# Side-chain chemistry at a minibinder interface with an archaeal cupin

A surface built largely from loops, with nonpolar side chains interspersed among histidines and charged groups, poses a mixed chemical problem. A binder has to cover the nonpolar parts while compensating any polar group that it shields from water. The target here, a cupin domain-containing protein from Archaea, presents such a surface to a helical minibinder of 93 residues.

Target sequence, possibly one domain of the protein: MNVESLDEHDTPEVLDGVFLTQLAACERMSVQHFRIEPGSVVGDHSHEHEQAGYLFGGSILFTVDGEEHHVEAGDSYVIPGHAVHSAEVTGDEAAVGVELFSPPRTNPPWAEDEDGDAE

Starting binder sequence: NLREFKLAYYRKQRAELRKLRAKLRKLRKAKKTKKTKKAIKATKKRLRKVLVRLWLVSDDEEQIKISKGPFTEERLDEIEAYINAKIAEAEAQ

Backbone model:
Amino acid sequence: MNVESLDEHDTPEVLDGVFLTQLAACERMSVQHFRIEPGSVVGDHSHEHEQAGYLFGGSILFTVDGEEHHVEAGDSYVIPGHAVHSAEVTGDEAAVGVELFSPPRTNPPWAEDEDGDAE
Amino acid sequence: NLREFKLAYYRKQRAELRKLRAKLRKLRKAKKTKKTKKAIKATKKRLRKVLVRLWLVSDDEEQIKISKGPFTEERLDEIEAYINAKIAEAEAQ
């Protein structure tokens, strides 16, 4: 059993106002925590992975293949694989939740580049 | 369609990468001041965001390899080659 605690991981700002943390993963799925600040947007993108999620706080406007979907705290959602989608936080609260990917998404690109710059 | 979306997406990232590479080269040739050090750091943050955007659409083994390490000319060549390969794949669809 793989258990990952958010507080034992860095929570980097990977895009402006967007904080992603890779958590537990196994053969068929991975879990990612997200926090997205008010007014921030994850622009249109597409990937093969189905993307399920559950929102603990805040609210998100998803646009999926051109259709708008409002998600609030307490809601779950599934975005089909290959769908072009974007996410925009609405309201004054950060959007906080988890996302599951199938197939799993691992090896996020937030590497330690700044160690190479230390002097 | 998805093919055209991916072409536009990767071409946009290639253009951004090329712009940032040119900026980084210029900054690395300049005298080291507080201003140039700050600009180098900001340019690297923008380069890391290009890597995030590439990851958003793919997570293959080559993407993993280019996502680690400092932004040397060799790594930037590898990142650009990766994007060019993705464009070629989408064009062949």

All structures and outcomes below are computed by a structural model and remain unverified by experiment. Each candidate is made from the running best and compared with it.

## Helices 2 and 3 and the proline-rich segment

The first candidate combines T36I and Q63F, and is predicted to be advantageous. Binder position 36, in helix 2, has no persistent target contact with either side chain. In helix 3, Q63 only grazes target P109, whereas F63 rests against it. Aromatic rings pair well with proline, which makes Q63F a plausible source of the gain, although its effect is not isolated. Both mutations are carried forward.

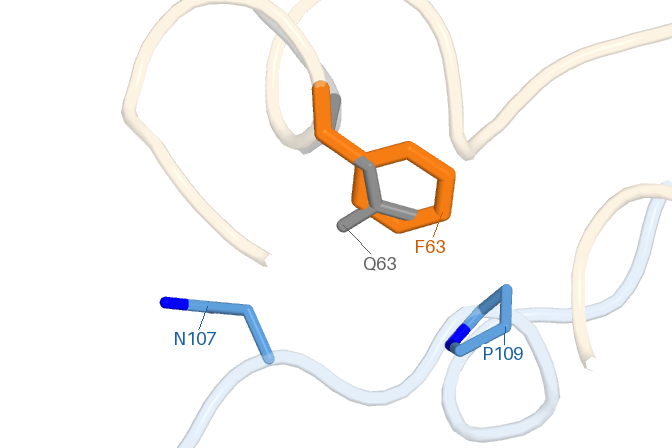
Q63F beside target N107 and P109, with the old side chain in gray, the new one in orange and target residues in blue. Dashes in these pictures mark polar contacts in a single prediction; the discussion ignores those that don't recur across predictions.

With K44R and W55F together, both in helix 2, predicted binding is weaker. Binder R44 keeps the lysine's salt bridge to target D117 and adds one to E119, while binder G69 gains a backbone hydrogen bond to target D113. Like the tryptophan, F55 lies against target R105, P108, P109 and W110 and makes a backbone hydrogen bond to R105. These contacts do not explain the decline, though the smaller ring may cover the segment less fully. Neither mutation is kept.

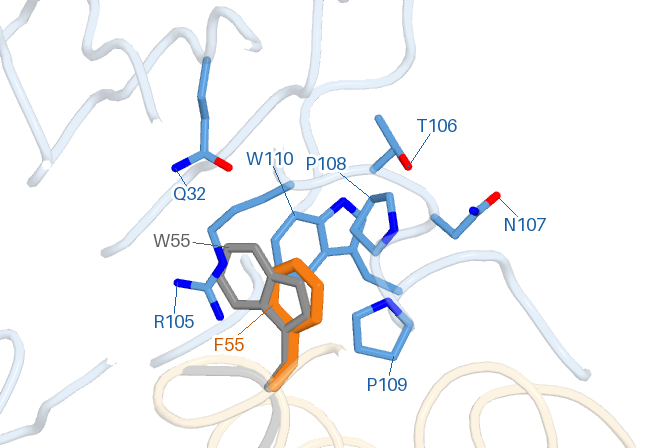
W55F with target Q32 and the segment from R105 to W110.

## Around the target histidines and acidic tail

L2M, near the start of helix 1, is predicted to be tolerated, with no clear change. Leucine and methionine both make only glancing contact with target S46, H82 and V84, so this peripheral position seems to accept either nonpolar chain. Binder F5 loses its contact with target S46 at no apparent cost. The running best retains L2.

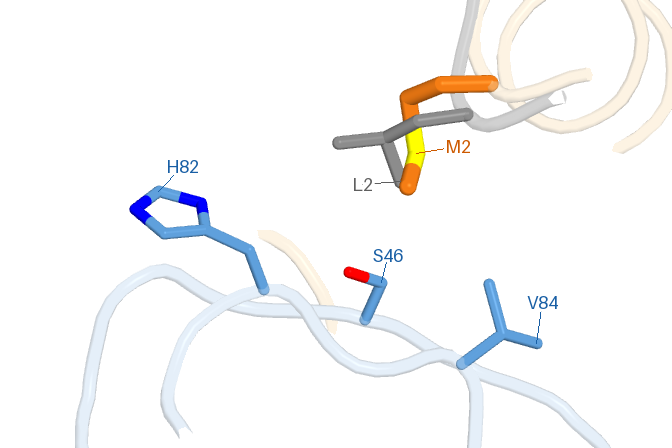
L2M near target S46, H82 and V84.

The modelled interface deteriorates sharply with L56K. Binder L56, in helix 2, sits against target H45, but with lysine there the model cannot place the binder reliably. A likely difficulty is the cost of bringing a positive charge into partly nonpolar surroundings near target R105. The mutation is discarded.

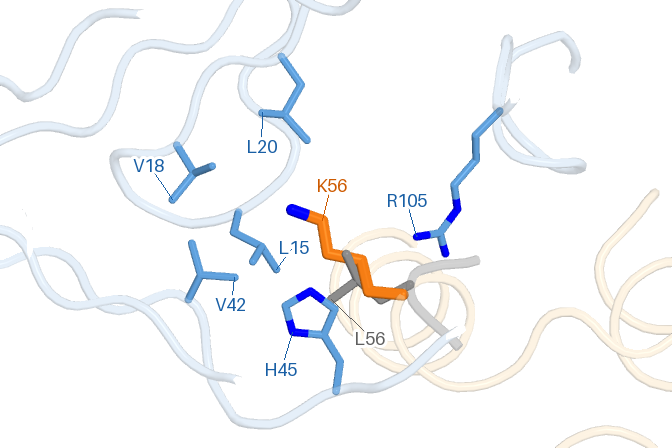
L56K among target L15, V18, L20, V42, H45 and R105.

F5Y, in helix 1, is predicted to be severely damaging. Binder F5 lies across target D44, H45, S46 and V84, of which tyrosine retains only D44 and V84. The added hydroxyl may not fit, or may lack a partner, shifting the ring away from H45. A new salt bridge between binder K44 and target E119 does not compensate, and F5 stays.

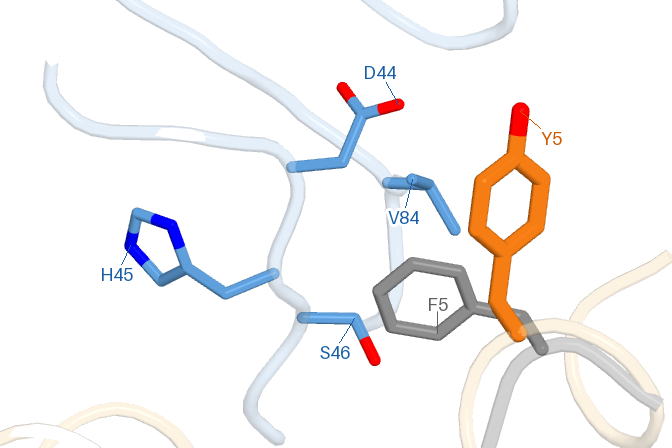
F5Y beside target D44, H45, S46 and V84.

Predicted binding is much weaker with D59Y, in the loop after helix 2. Binder D59 forms a hydrogen bond with target H49 and a salt bridge with target R105. Tyrosine makes neither and instead leans on target H47, E48 and H49, while binder F63 loses its contact with target P109. Added bulk appears to be a poor substitute for a well-placed carboxylate, and the candidate is set aside.

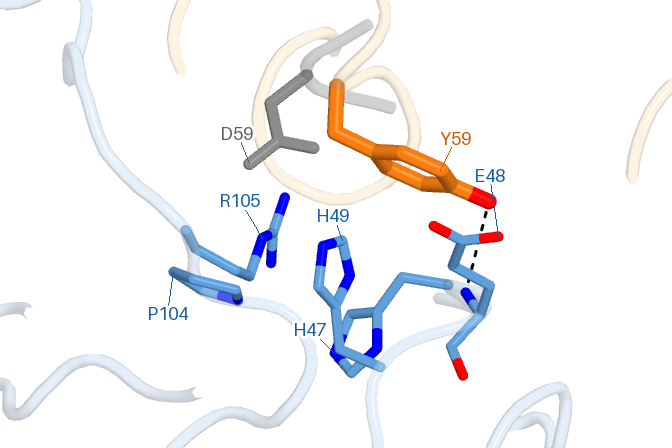
D59Y with target H47, E48, H49, P104 and R105.

R48V, in helix 2, is expected to hurt considerably. In the running best, binder R48 forms a salt bridge with E114 in the target's acidic tail. Valine has neither the charge nor the reach for this and merely brushes target P109 and W110. Binder F5 also loses contact with target S46. The missing charge pair is the more plausible cause, and R48 is retained.

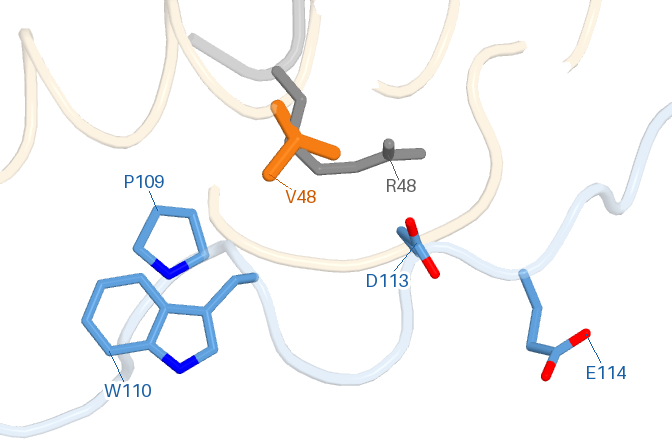
R48V near target P109, W110, D113 and E114.

By the model, a candidate carrying L56W is far less likely to bind. Where leucine fits against target H45, tryptophan leaves the binding geometry uncertain, so no new contacts can be assigned. Because tryptophan is also hydrophobic, the result suggests that size and shape matter here as well as polarity. Leucine remains in place.

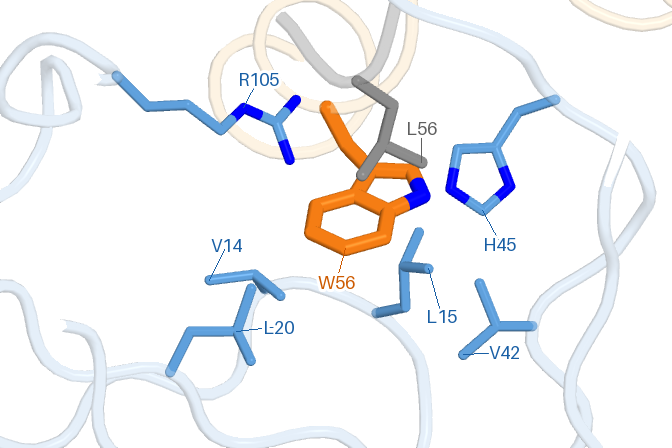
L56W among target V14, L15, L20, V42, H45 and R105.

## The target's L15 loop and binder helix 4

The modelled interface improves with K49H, in helix 2. Binder K49 contacts target L15 and forms a salt bridge with target D16, whereas histidine keeps only the L15 contact. Binder K45 and R46 now pair with D16, and binder K44 switches from target D117 to E119. A compact ring may suit the L15 surface while leaving the aspartate to neighboring basic residues. This candidate becomes the running best.

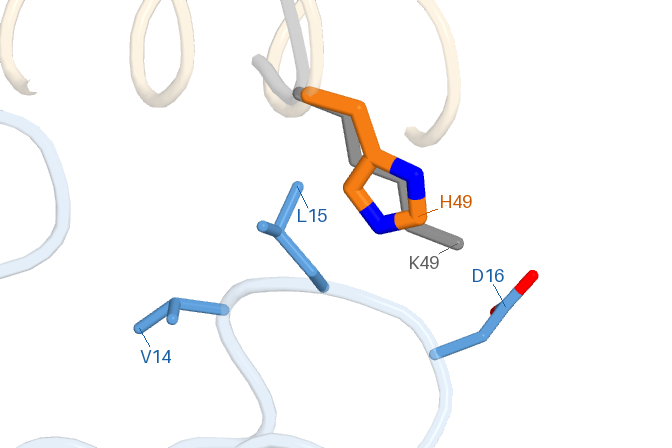
K49H beside target V14, L15 and D16.

A90L, in helix 4, is expected to help. Neither alanine nor leucine has a lasting contact with the target, so the interface offers no direct explanation. Leucine might improve packing within the binder, but that is conjecture. The mutation joins the running best.

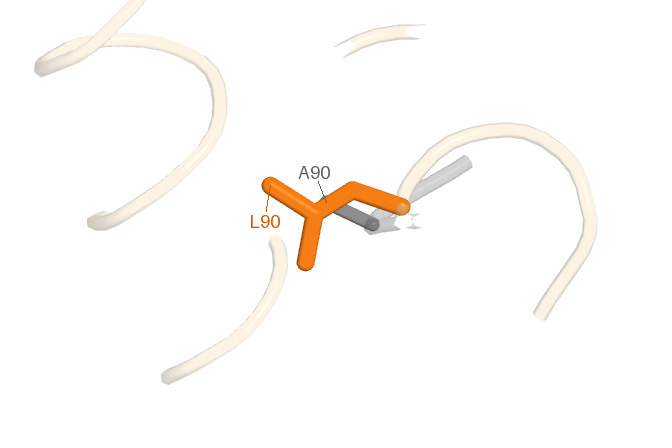
A90L in the binder, with no target residue close enough to be drawn.

## Helix 2, its following loop and the adjacent helix 1 face

D59W is predicted to be damaging. Tryptophan stays in contact with target H49 and R105 but gives up the aspartate's hydrogen bond and salt bridge to them, bonding instead to the backbone of target T106. Binder W55 exchanges its hydrogen bond to R105 for one to T106, and binder L51 gains contact with target P109. As with tyrosine, the new contacts seem unable to replace those of the carboxylate. D59 is kept.

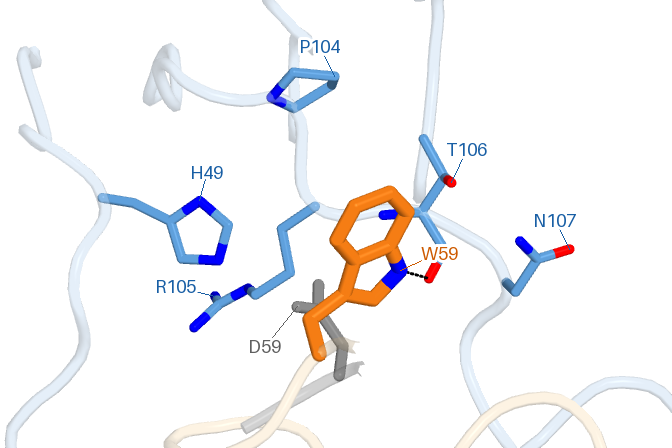
D59W with target H49, P104, R105, T106 and N107.

L56S makes predicted binding much weaker. The leucine's contact with target H45 gives way to a complex with no dependable arrangement. Serine is small and polar, and probably leaves unfilled the space that leucine occupies. The running best is unchanged.

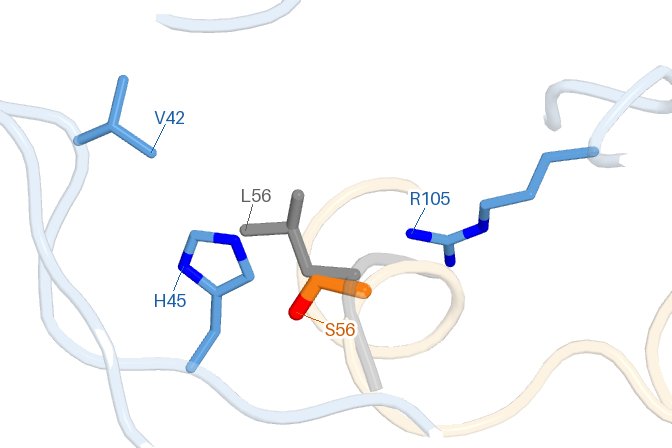
L56S near target V42, H45 and R105.

L56K, now made in a binder carrying K49H and A90L, is again predicted to be highly damaging. Leucine still meets target H45 in this background, and lysine again leaves the binder's placement unresolved. The gains elsewhere do not appear to offset a charge at this position, so the mutation is dropped.

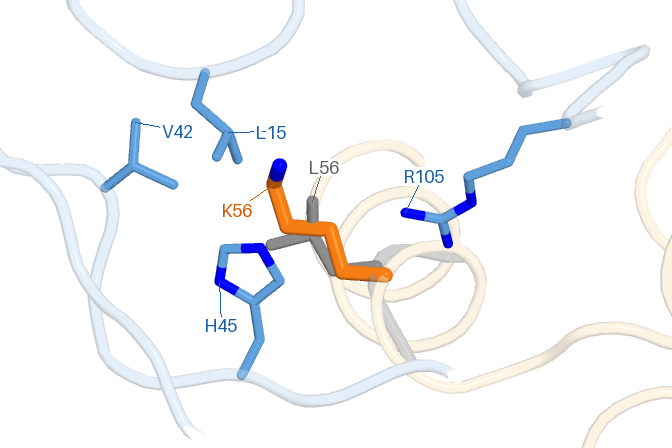
L56K with target L15, V42, H45 and R105.

The binder mutation H49F leaves predicted binding about the same. Histidine contacts target L15, while phenylalanine spreads across V14, L15 and D16, and binder K45 moves its salt bridge from target D16 to E13. The broader contact brings no net gain, suggesting that either ring serves adequately. Histidine stays in the running best.

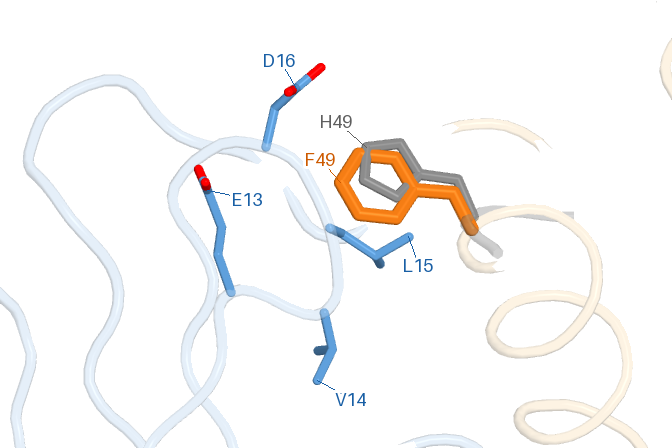
Binder H49F beside target E13, V14, L15 and D16.

With L56E, the modelled interface deteriorates markedly. Glutamate lies against target H45 as leucine does, but the salt bridge between binder R46 and target D16 is lost. Reaching H45 is apparently insufficient, perhaps because stripping water from a carboxylate costs more than the contact returns. The candidate is not adopted.

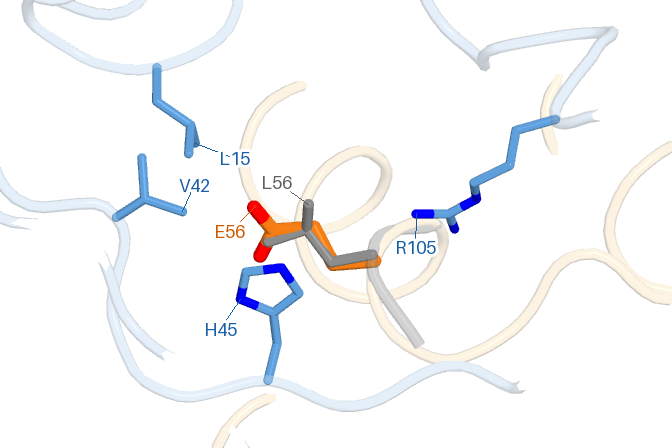
L56E among target L15, V42, H45 and R105.

K6M, in helix 1, is predicted to be neutral. Both side chains only skim target S46, so the lysine's charge probably contributes little to the interface and methionine finds little to cover. K6 is retained.

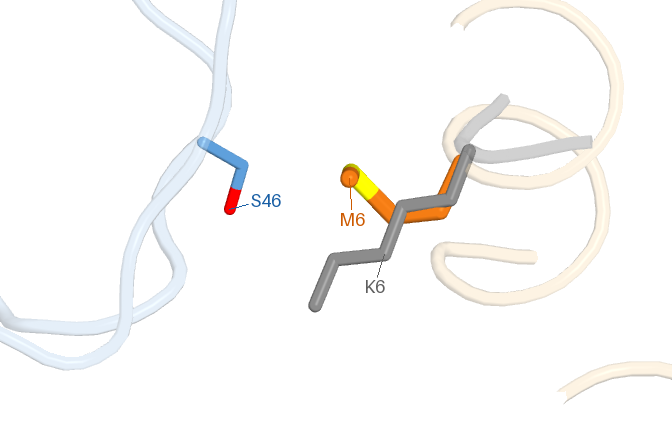
K6M near target S46.

The binder mutation H49S is expected to hurt. The histidine's contact with target L15 shrinks to a faint touch on V14 and L15, and binder R46 loses its salt bridge to target D16. Together with the histidine and phenylalanine results, this suggests that the position needs enough bulk to cover L15. Serine is not carried forward.

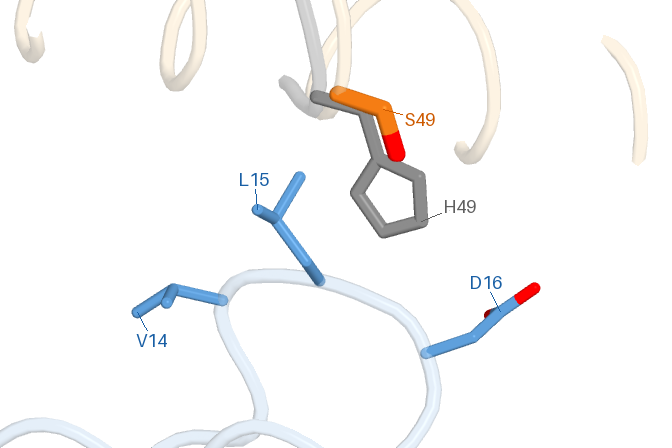
Binder H49S with target V14, L15 and D16.

K44R alone is predicted to be tolerated, without clear benefit. Binder K44 forms a salt bridge with target E119, whereas arginine lies along E119 and hydrogen bonds to the target backbone at D117 and E119. Either basic residue seems able to engage the tail, and lysine stays. The result points toward W55F as the liability in the earlier paired candidate, although the backgrounds differ.

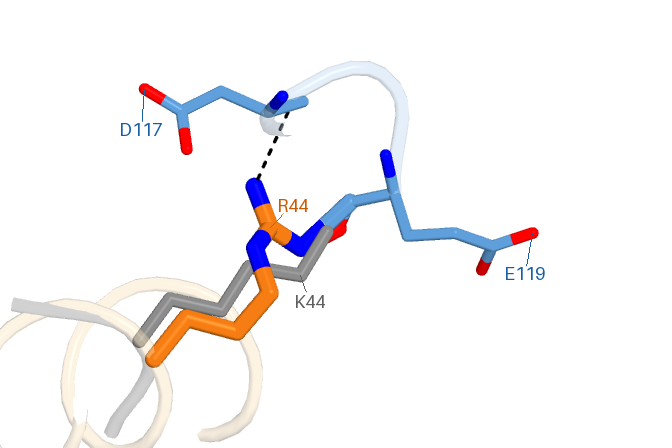
K44R beside target D117 and E119.

F5Y, repeated in the present running best, again makes the candidate far less likely to bind, by the model. Binder F5 contacts target D44, H45 and V84, while tyrosine holds only V84. Both tyrosine candidates lose H45, supporting the inference that the hydroxyl displaces the ring. Phenylalanine is kept.

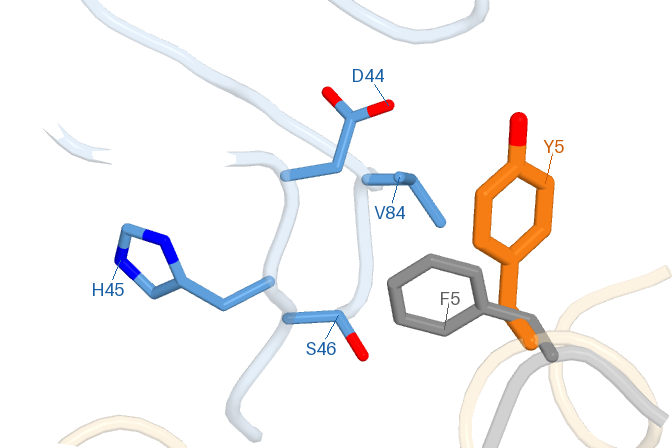
F5Y with target D44, H45, S46 and V84.

## The whole interface

The overall best design carries T36I, K49H, Q63F and A90L. Its predicted binding is much stronger than that of the starting design, and its interface is modelled with confidence.

Final binder sequence: NLREFKLAYYRKQRAELRKLRAKLRKLRKAKKTKKIKKAIKATKKRLRHVLVRLWLVSDDEEFIKISKGPFTEERLDEIEAYINAKIAELEAQ

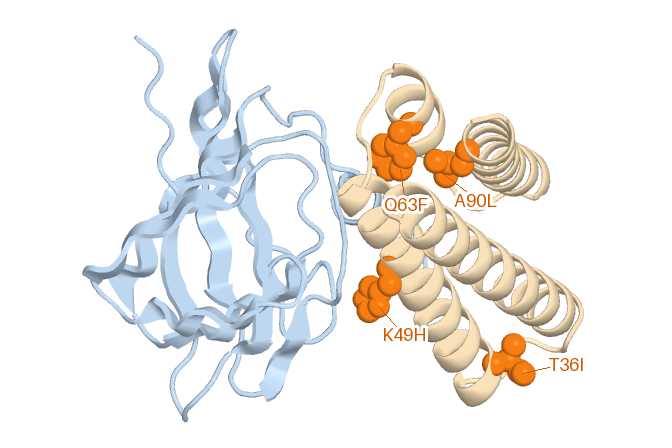
The final complex, with the target in pale blue, the binder in pale orange and side chains that differ from the start as orange spheres.

The predictions favor a closely fitted nonpolar center around target H45, with phenylalanine at binder position 5 and leucine at 56, accompanied by Y9. Beside it, they favor aspartate at 59 to engage target H49 and R105. Binder V52 and W55 cover target W110, and binder W55 and F63 present aromatic rings to target P109, although the preferences at 55 and 63 rest on paired mutations.

Along helix 2, the model prefers a ring, histidine or phenylalanine, at binder position 49 against target L15, with basic residues at 44, 45 and 46 to meet target E119 and D16. Arginine at binder position 48 is strongly preferred to valine, even though its salt bridge is not among the final contacts. Leucine at 90 is favored for reasons the contacts do not reveal, and peripheral positions 2 and 6 tolerate methionine.

On these predictions, the binder changes to avoid are a charged, small polar or oversized side chain at 56, a hydroxyl on the ring at 5, a large aromatic in place of the carboxylate at 59, and short side chains such as valine at 48 or serine at 49.